The target is RelE from Actinomycetes, the mRNA-cutting toxin of the RelBE toxin-antitoxin pair; the chain used here may be one domain of it.

Target sequence: MSESRTSGPYRVVLSSAAVRSLHKVPPRIAEALVTFAFVALADNPQRRGKRLVAEFAGLWSARRGDYRIIYEIDDEVRVVGIVRVAHRSEAYRAP

The binder is a 75-residue helical miniprotein.

Starting binder sequence: MSKLERYYEKHPEAMRKELIPYAKAVDEYLRNPDDARAQNILGMLHVLLIIFREQGMSDEEIRKKLDEVRKEVKQ

The site on the target is mostly a helical surface, running from Val19 through Pro27, Glu31 and Phe38 to Ala42, with a strand carrying Arg11, Val12 and Leu14 beside it and a loop at Pro9 and Tyr10. Much of it is nonpolar, broken up by the charges of Arg11 and Glu31. The binder covers it mainly with its third helix, while its fourth sits near Glu31. All structures and outcomes below were computed by a model, not measured, so whether any of these designs really binds is unknown.

## Trial 1: Leu4Met, Arg37Lys and Phe52Tyr

The binder bearing Leu4Met on helix 1, with Arg37Lys and Phe52Tyr on helix 3, was predicted to underperform the current lead, here the starting design, by a wide margin. It was dropped. In the lead, binder Leu4 had no lasting contact with the target, Arg37 only grazed Pro9, and Phe52 only grazed Pro27 and Glu31. The model found no reliable placement for the variant, and such slight contacts don't explain so large a loss.

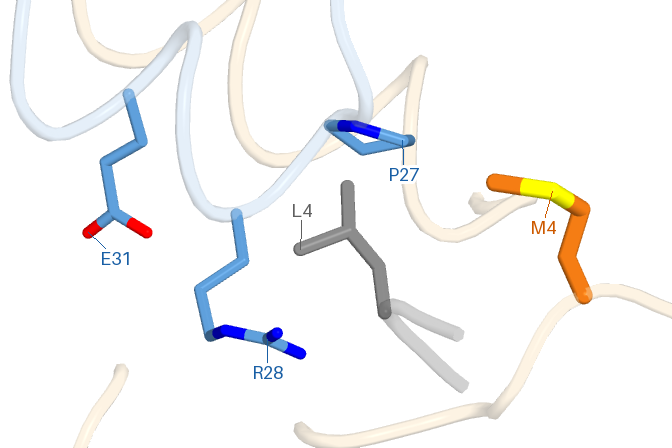
Close-up of Leu4Met laid onto the earlier design's pose, with the old side chain in gray, the new one in orange, and target residues Pro27, Arg28 and Glu31 in blue. Only one of the repeated predictions is pictured each time, with dashes for its possible hydrogen bonds; the text goes by what most predictions agree on, which may be fewer bonds.

## Trial 2: Asn40Trp

In this model, Asn40Trp, in the middle of the binder's third helix, appeared to leave the binder worse at binding the target. The lead stayed as it was. Asn40's side chain had hydrogen-bonded to the target's backbone at Tyr10 and Val12 while resting against Phe38. The tryptophan variant's position could not be predicted with confidence. A likely reason for the drop is that tryptophan is much bulkier and lacks the amide group that asparagine used there.

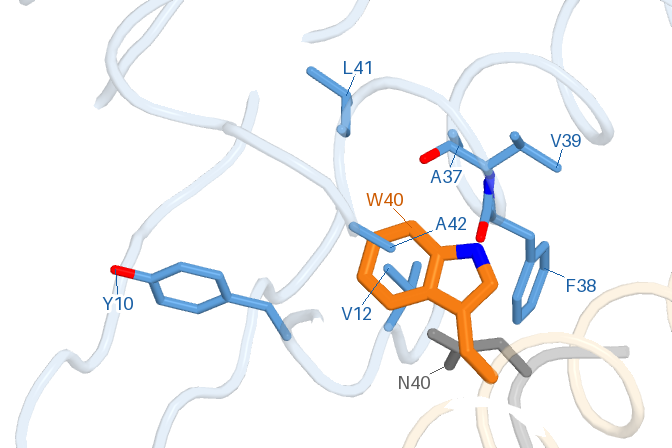
Close-up of Asn40Trp laid onto the earlier design's pose, near target residues Tyr10, Val12 and Phe38.

## Trial 3: Asn40Asp, Met44Phe and Ile50Arg

With Asn40Asp, Met44Phe and Ile50Arg, all on helix 3, predicted binding weakened greatly, and the lead was kept. Before the change, Asn40 held the backbone of Tyr10 and Val12, Met44 was in contact with Thr35 and Phe38, and Ile50 skimmed Val19 and His23. No trustworthy pose came back, so the new contacts can't be read. Nor can the loss be pinned on any one of the three replacements.

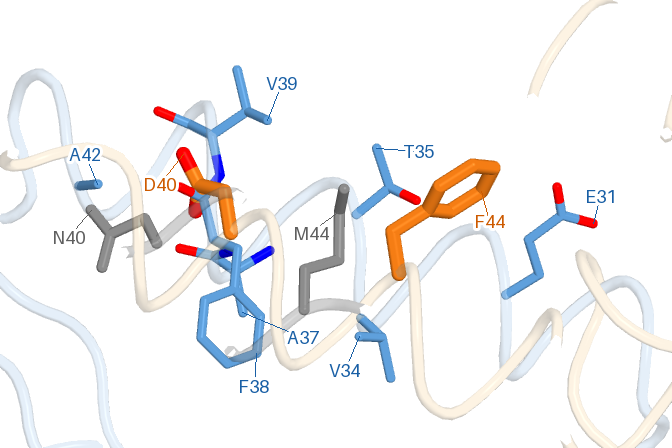
Close-up of Asn40Asp and Met44Phe laid onto the earlier design's pose, near target residues Val34, Thr35 and Phe38.

## Trial 4: Asn40Asp, Met44Phe and Val69Ile

The set of Asn40Asp, Met44Phe and Val69Ile, the last on helix 4, was worth a look because it was predicted to impair binding to the target severely. It was not carried forward. In the lead, Val69 lay against Glu31, and the other two positions made the contacts described in Trial 3. Again the model was unsure where the variant sat. The pair shared with Trial 3 falls under suspicion, but neither trial separates its members.

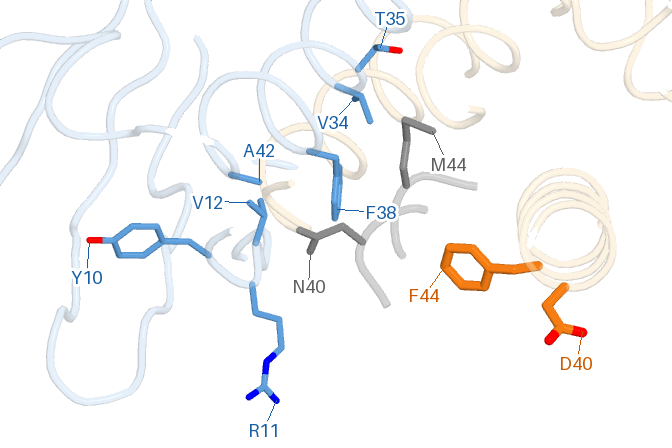
Close-up of Asn40Asp and Met44Phe laid onto the earlier design's pose, near target residues Tyr10, Val12, Thr35 and Phe38.

## Trial 5: Gln55Glu

The binder bearing Gln55Glu, near the end of helix 3, was predicted to perform about like the current lead, which therefore stayed in place. Both the old glutamine and the new glutamate rested against Pro27. Elsewhere, binder Glu72 no longer sat close to the like charge of Glu31. Proline's side chain carries neither a charge nor a polar group, so it probably had little preference between the two.

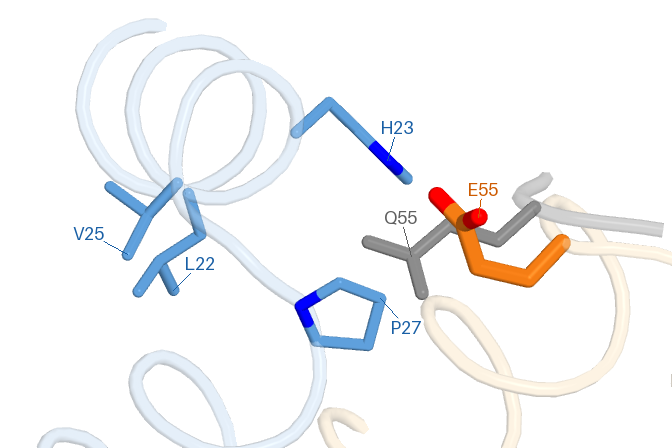
Close-up of Gln55Glu, near target residues Leu22, His23, Val25 and Pro27.

## Trial 6: Pro12Gly

In this model, Pro12Gly, on helix 1, appeared to leave the binder better at binding the target, and it became the current lead. Neither proline nor glycine made a lasting contact with the target. The one change at the interface was that binder Glu72 moved out of range of Glu31, and the same change had come with no gain in Trial 5. The contacts therefore don't explain the improvement; an effect on the binder's own shape is possible, since glycine is much more flexible than proline.

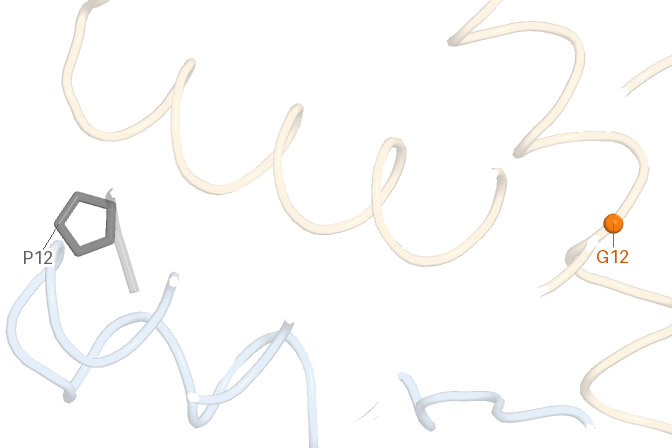
Close-up of Pro12Gly, with the old binder laid onto the new pose and no target residue close enough to be drawn.

## Trial 7: Ile50Glu, Gln55Ala and Asp67Glu

With Ile50Glu and Gln55Ala on helix 3 and Asp67Glu on helix 4, predicted binding improved, and all three joined the lead. Ile50 had rested on Val19, whereas Glu50 only brushed Val19 and His23. Position 55 kept its contact with Pro27 even as alanine, and position 67 touched nothing before or after. Elsewhere, binder Gln39 gained a hydrogen bond to Arg11 while Tyr8 lost its contact there. The trial doesn't show which replacement helped.

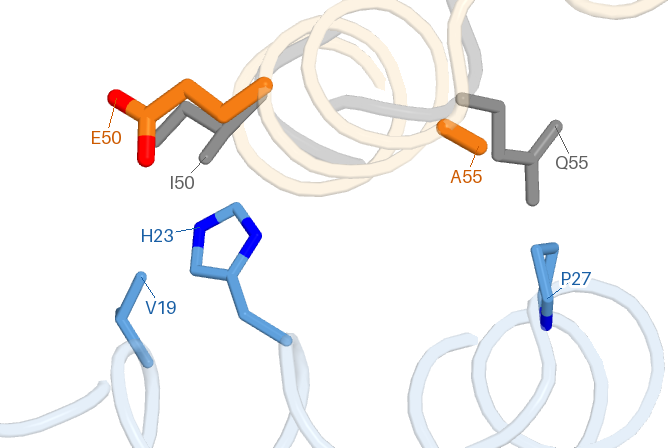
Close-up of Ile50Glu and Gln55Ala, near target residues Val19, His23 and Pro27.

## Trial 8: Ile51Met

Ile51Met, on helix 3, was worth a look because it was predicted to impair binding to the target. The lead did not change. Ile51 had been in contact with Leu22 and Ala30; Met51 kept only Ala30. Binder Glu54 gained a hydrogen bond to His23, but Val69 lost its contact with Glu31. The missing nonpolar contact with Leu22 may account for the drop, with the new hydrogen bond not making up for it.

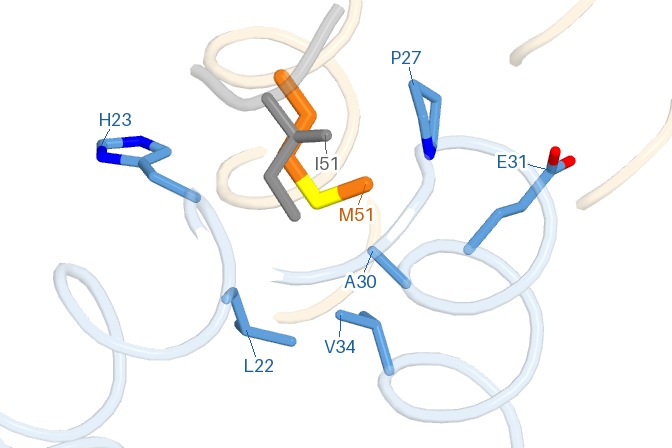
Close-up of Ile51Met, near target residues Leu22, His23, Pro27 and Ala30.

## Trial 9: Met44Lys

The binder bearing Met44Lys, at the center of helix 3, was predicted to underperform the current lead by a wide margin, and it was set aside. Met44 had been nestled against Thr35 and Phe38. With lysine there, the model gave no dependable pose. A plausible reason is that a charged side chain is a poor match for the nonpolar surface of Phe38.

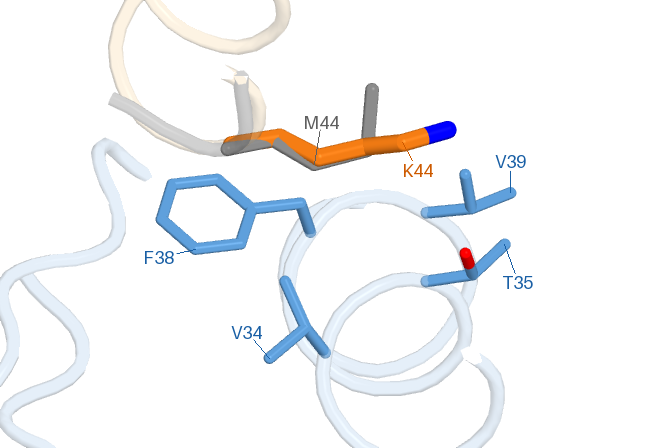
Close-up of Met44Lys, near target residues Val34, Thr35, Phe38 and Val39.

## Trial 10: Tyr7Leu and Glu50Asp

In this model, Tyr7Leu on helix 1 and Glu50Asp on helix 3 together appeared to leave the binder no better or worse at binding the target, so the lead was retained. Tyr7 had rested on Val13, which Leu7 merely grazed. Asp50 formed a hydrogen bond to His23, where Glu50 had only brushed past. Binder Tyr8 regained contact with Arg11, but Gln39 lost its hydrogen bond to that residue and Leu4 left Val13. These gains and losses may have balanced out.

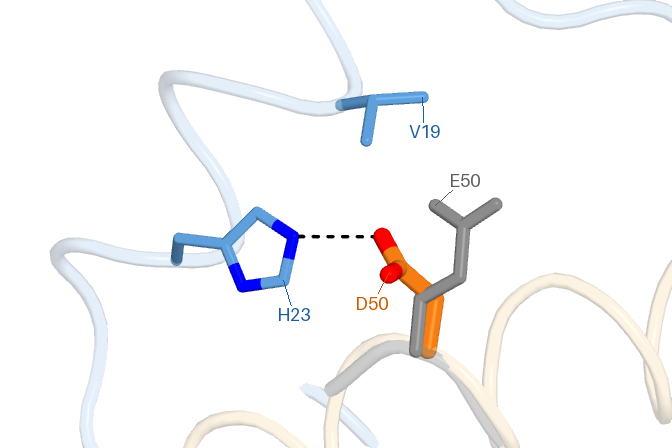
Close-up of Glu50Asp, near target residues Val19 and His23.

## Trial 11: Lys65Ile

With Lys65Ile, on helix 4, predicted binding weakened greatly, and the lead stood. Lys65 had formed a salt bridge with Glu31; Ile65 had no lasting contact with the target. The whole pose shifted, and binder Leu4, Val69 and Val73 lost their contacts with Val13, Glu31 and Val39. An uncharged isoleucine cannot pair with Glu31, which probably contributed to the loss.

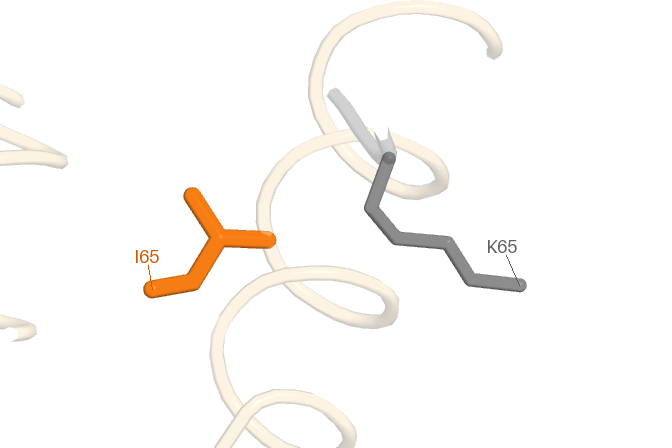
Close-up of Lys65Ile, with the old binder laid onto the new pose and no target residue close enough to be drawn.

## Trial 12: Glu5Asp

Glu5Asp, on helix 1, was worth a look because it was not predicted to move binding to the target appreciably. The lead was left unchanged. Glu5 had touched Val77, and the shorter aspartate had no lasting contact. Binder Asn40 also lost its packing against Val12. The contact with Val77 seems to have been dispensable.

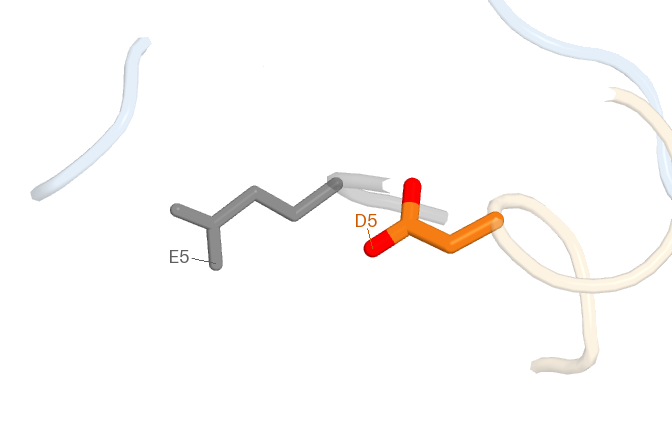
Close-up of Glu5Asp, with the old binder laid onto the new pose and no target residue close enough to be drawn.

## Trial 13: Lys3Ala and Ile20Gly

The binder bearing Lys3Ala on helix 1 and Ile20Gly on helix 2 was predicted to outperform the current lead, and it took over that role. Neither position had a lasting contact with the target before or after. Elsewhere, binder Phe52 settled on Pro27, while Leu4 lost Val13 and Asn40 lost its packing against Val12. This mixed exchange doesn't clearly explain the gain, and the two replacements were not tested apart.

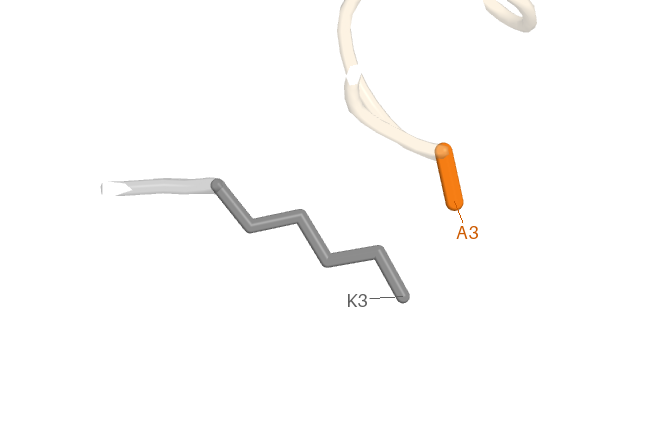
Close-up of Lys3Ala, with the old binder laid onto the new pose and no target residue close enough to be drawn.

## Trial 14: Val69Ile

In this model, Val69Ile, on helix 4, appeared to leave the binder no better or worse at binding the target, and the lead was not replaced. Both side chains lay against Glu31. Valine and isoleucine are both nonpolar and differ by a single carbon, which fits the lack of change.

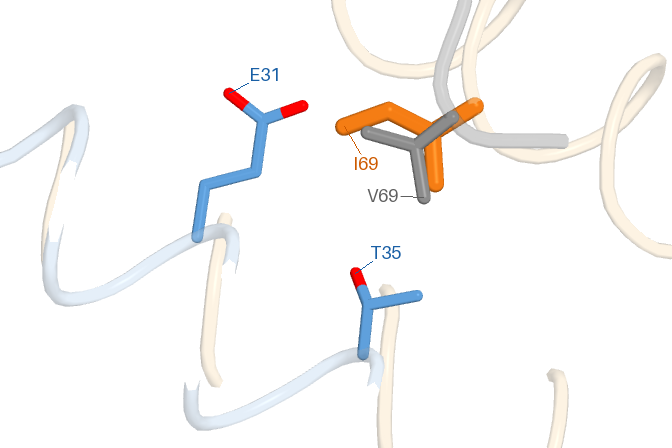
Close-up of Val69Ile, near target residues Glu31 and Thr35.

## Trial 15: Met44Phe and Val47Ala

With Met44Phe and Val47Ala, both on helix 3, predicted binding weakened, and the lead was kept. Phe44 reached Val34 and Val39 as well as Met44's partners, Thr35 and Phe38. Val47 had covered Leu14, Val34 and Phe38, but Ala47 only grazed the first two. Binder Ile51 gained Pro27 and Val34 but lost His23; Phe52 left Pro27, and Val69 left Glu31. Alanine's small size may have cost more than phenylalanine gained, though the pair was not separated.

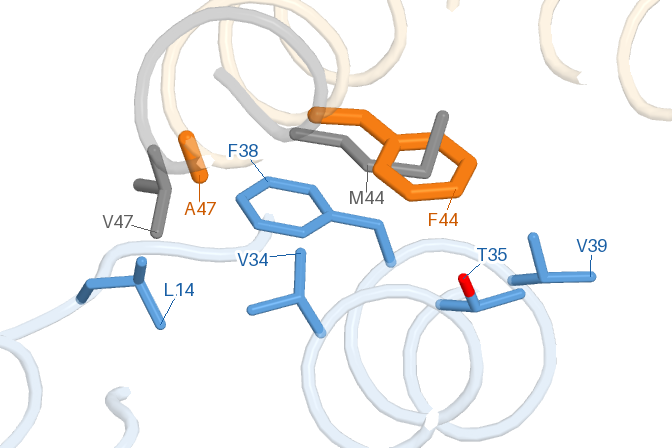
Close-up of Met44Phe and Val47Ala, near target residues Leu14, Val34, Thr35 and Phe38.

## Trial 16: Gln39Tyr, Asn40Val and Leu48Val

The helix 3 set of Gln39Tyr, Asn40Val and Leu48Val was worth a look because it was predicted to impair binding to the target severely. It went no further. Gln39 had hydrogen-bonded to Arg11, Asn40 to the backbone of Tyr10 and Val12, and Leu48 had covered Glu31 and Val34. The variant's pose was too uncertain to read. Valine's side chain cannot hydrogen-bond as asparagine's did, a likely part of the loss, but the three replacements can't be told apart.

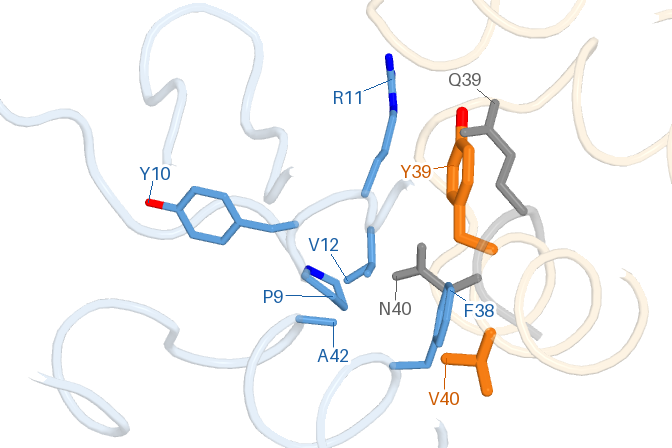
Close-up of Gln39Tyr and Asn40Val, near target residues Tyr10, Arg11, Val12 and Phe38.

## Trial 17: Leu48Lys and Glu50His

The binder bearing Leu48Lys and Glu50His, both on helix 3, was predicted to underperform the current lead by a wide margin, so the lead held its place. Lys48 kept Leu48's contacts with Glu31 and Val34, and added a salt bridge to Glu31 and a hydrogen bond to Thr35. His50 lost Glu50's light touch on Val19 and His23. Meanwhile, Lys65 lost its own salt bridge with Glu31, Ile51 left His23 and Phe52 left Pro27. The new charge pair may simply have replaced the old one.

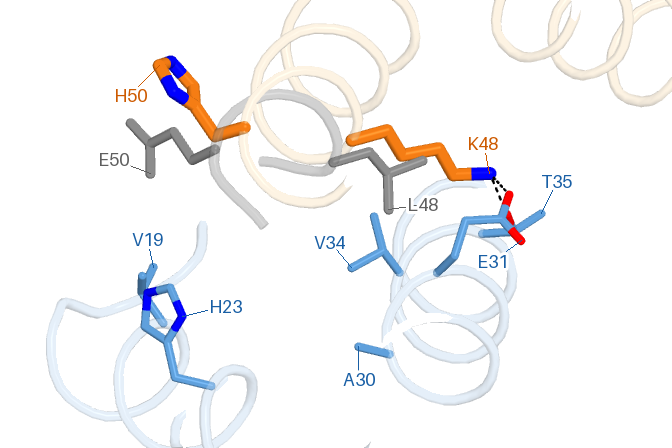
Close-up of Leu48Lys and Glu50His, near target residues Val19, His23, Glu31, Val34 and Thr35.

## Trial 18: Asn40Asp

In this model, Asn40Asp, tested alone on helix 3, appeared to leave the binder worse at binding the target, and the lead was unchanged. Asp40 formed a salt bridge with Arg11 and still touched Phe38, but the hydrogen bonds to the backbone of Tyr10 and Val12 were gone. Binder Leu4 gained Arg11 and Val13, while Gln39 lost its packing on Arg11 and Val47 left Val34. The salt bridge apparently didn't make up for the lost hydrogen bonds.

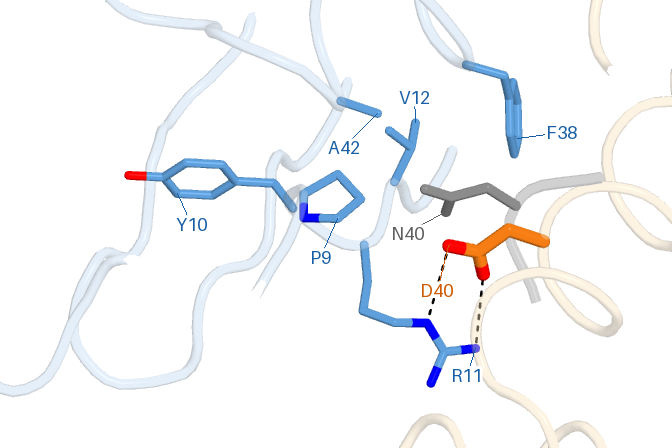
Close-up of Asn40Asp, near target residues Tyr10, Arg11, Val12 and Phe38.

## The final design

The best design was the lead set in Trial 13. It carried Lys3Ala, Pro12Gly, Ile20Gly, Ile50Glu, Gln55Ala and Asp67Glu, and it was predicted to bind far better than the starting design, with a confidently modelled interface.

Final binder sequence: MSALERYYEKHGEAMRKELGPYAKAVDEYLRNPDDARAQNILGMLHVLLEIFREAGMSDEEIRKKLEEVRKEVKQ

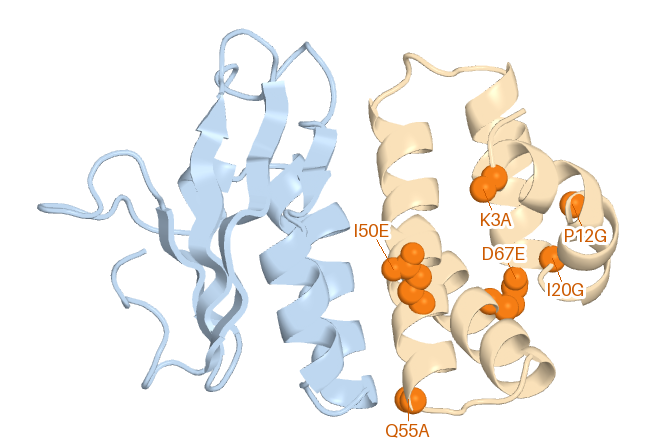
The whole final complex, with the target in pale blue, the binder in pale orange, and the side chains that differ from the start as orange spheres.

## What this target wants from a binder

The predictions favor a third helix that is nonpolar where it meets the target's helical surface and polar where it meets the strand and loop. Position 40 wants asparagine, whose side chain hydrogen-bonds to the backbone of Tyr10 and Val12: tryptophan and aspartate each lost ground alone, and valine did so within a set.

Position 44 wants a nonpolar side chain against Thr35 and Phe38. Methionine served best and lysine alone was very costly, while phenylalanine appeared only in losing combinations. Isoleucine at 51 was favored over methionine. Valine at 47 and leucine at 48 look worth keeping, though their replacements were never tested alone.

On the fourth helix, position 65 wants a positive charge to pair with Glu31, and position 69 accepted valine or isoleucine equally well when tested alone.

Other positions gave more freedom. Position 55 touched Pro27 as glutamine, glutamate or alanine. Glycine at 12 helped by itself without touching the target, whereas the gains from the sets at 50, 55 and 67, and at 3 and 20, can't be divided among their members.

The main things to avoid are giving up asparagine's backbone hydrogen bonds for a new salt bridge, placing a lysine against Phe38, and leaving Glu31 without its partner at 65.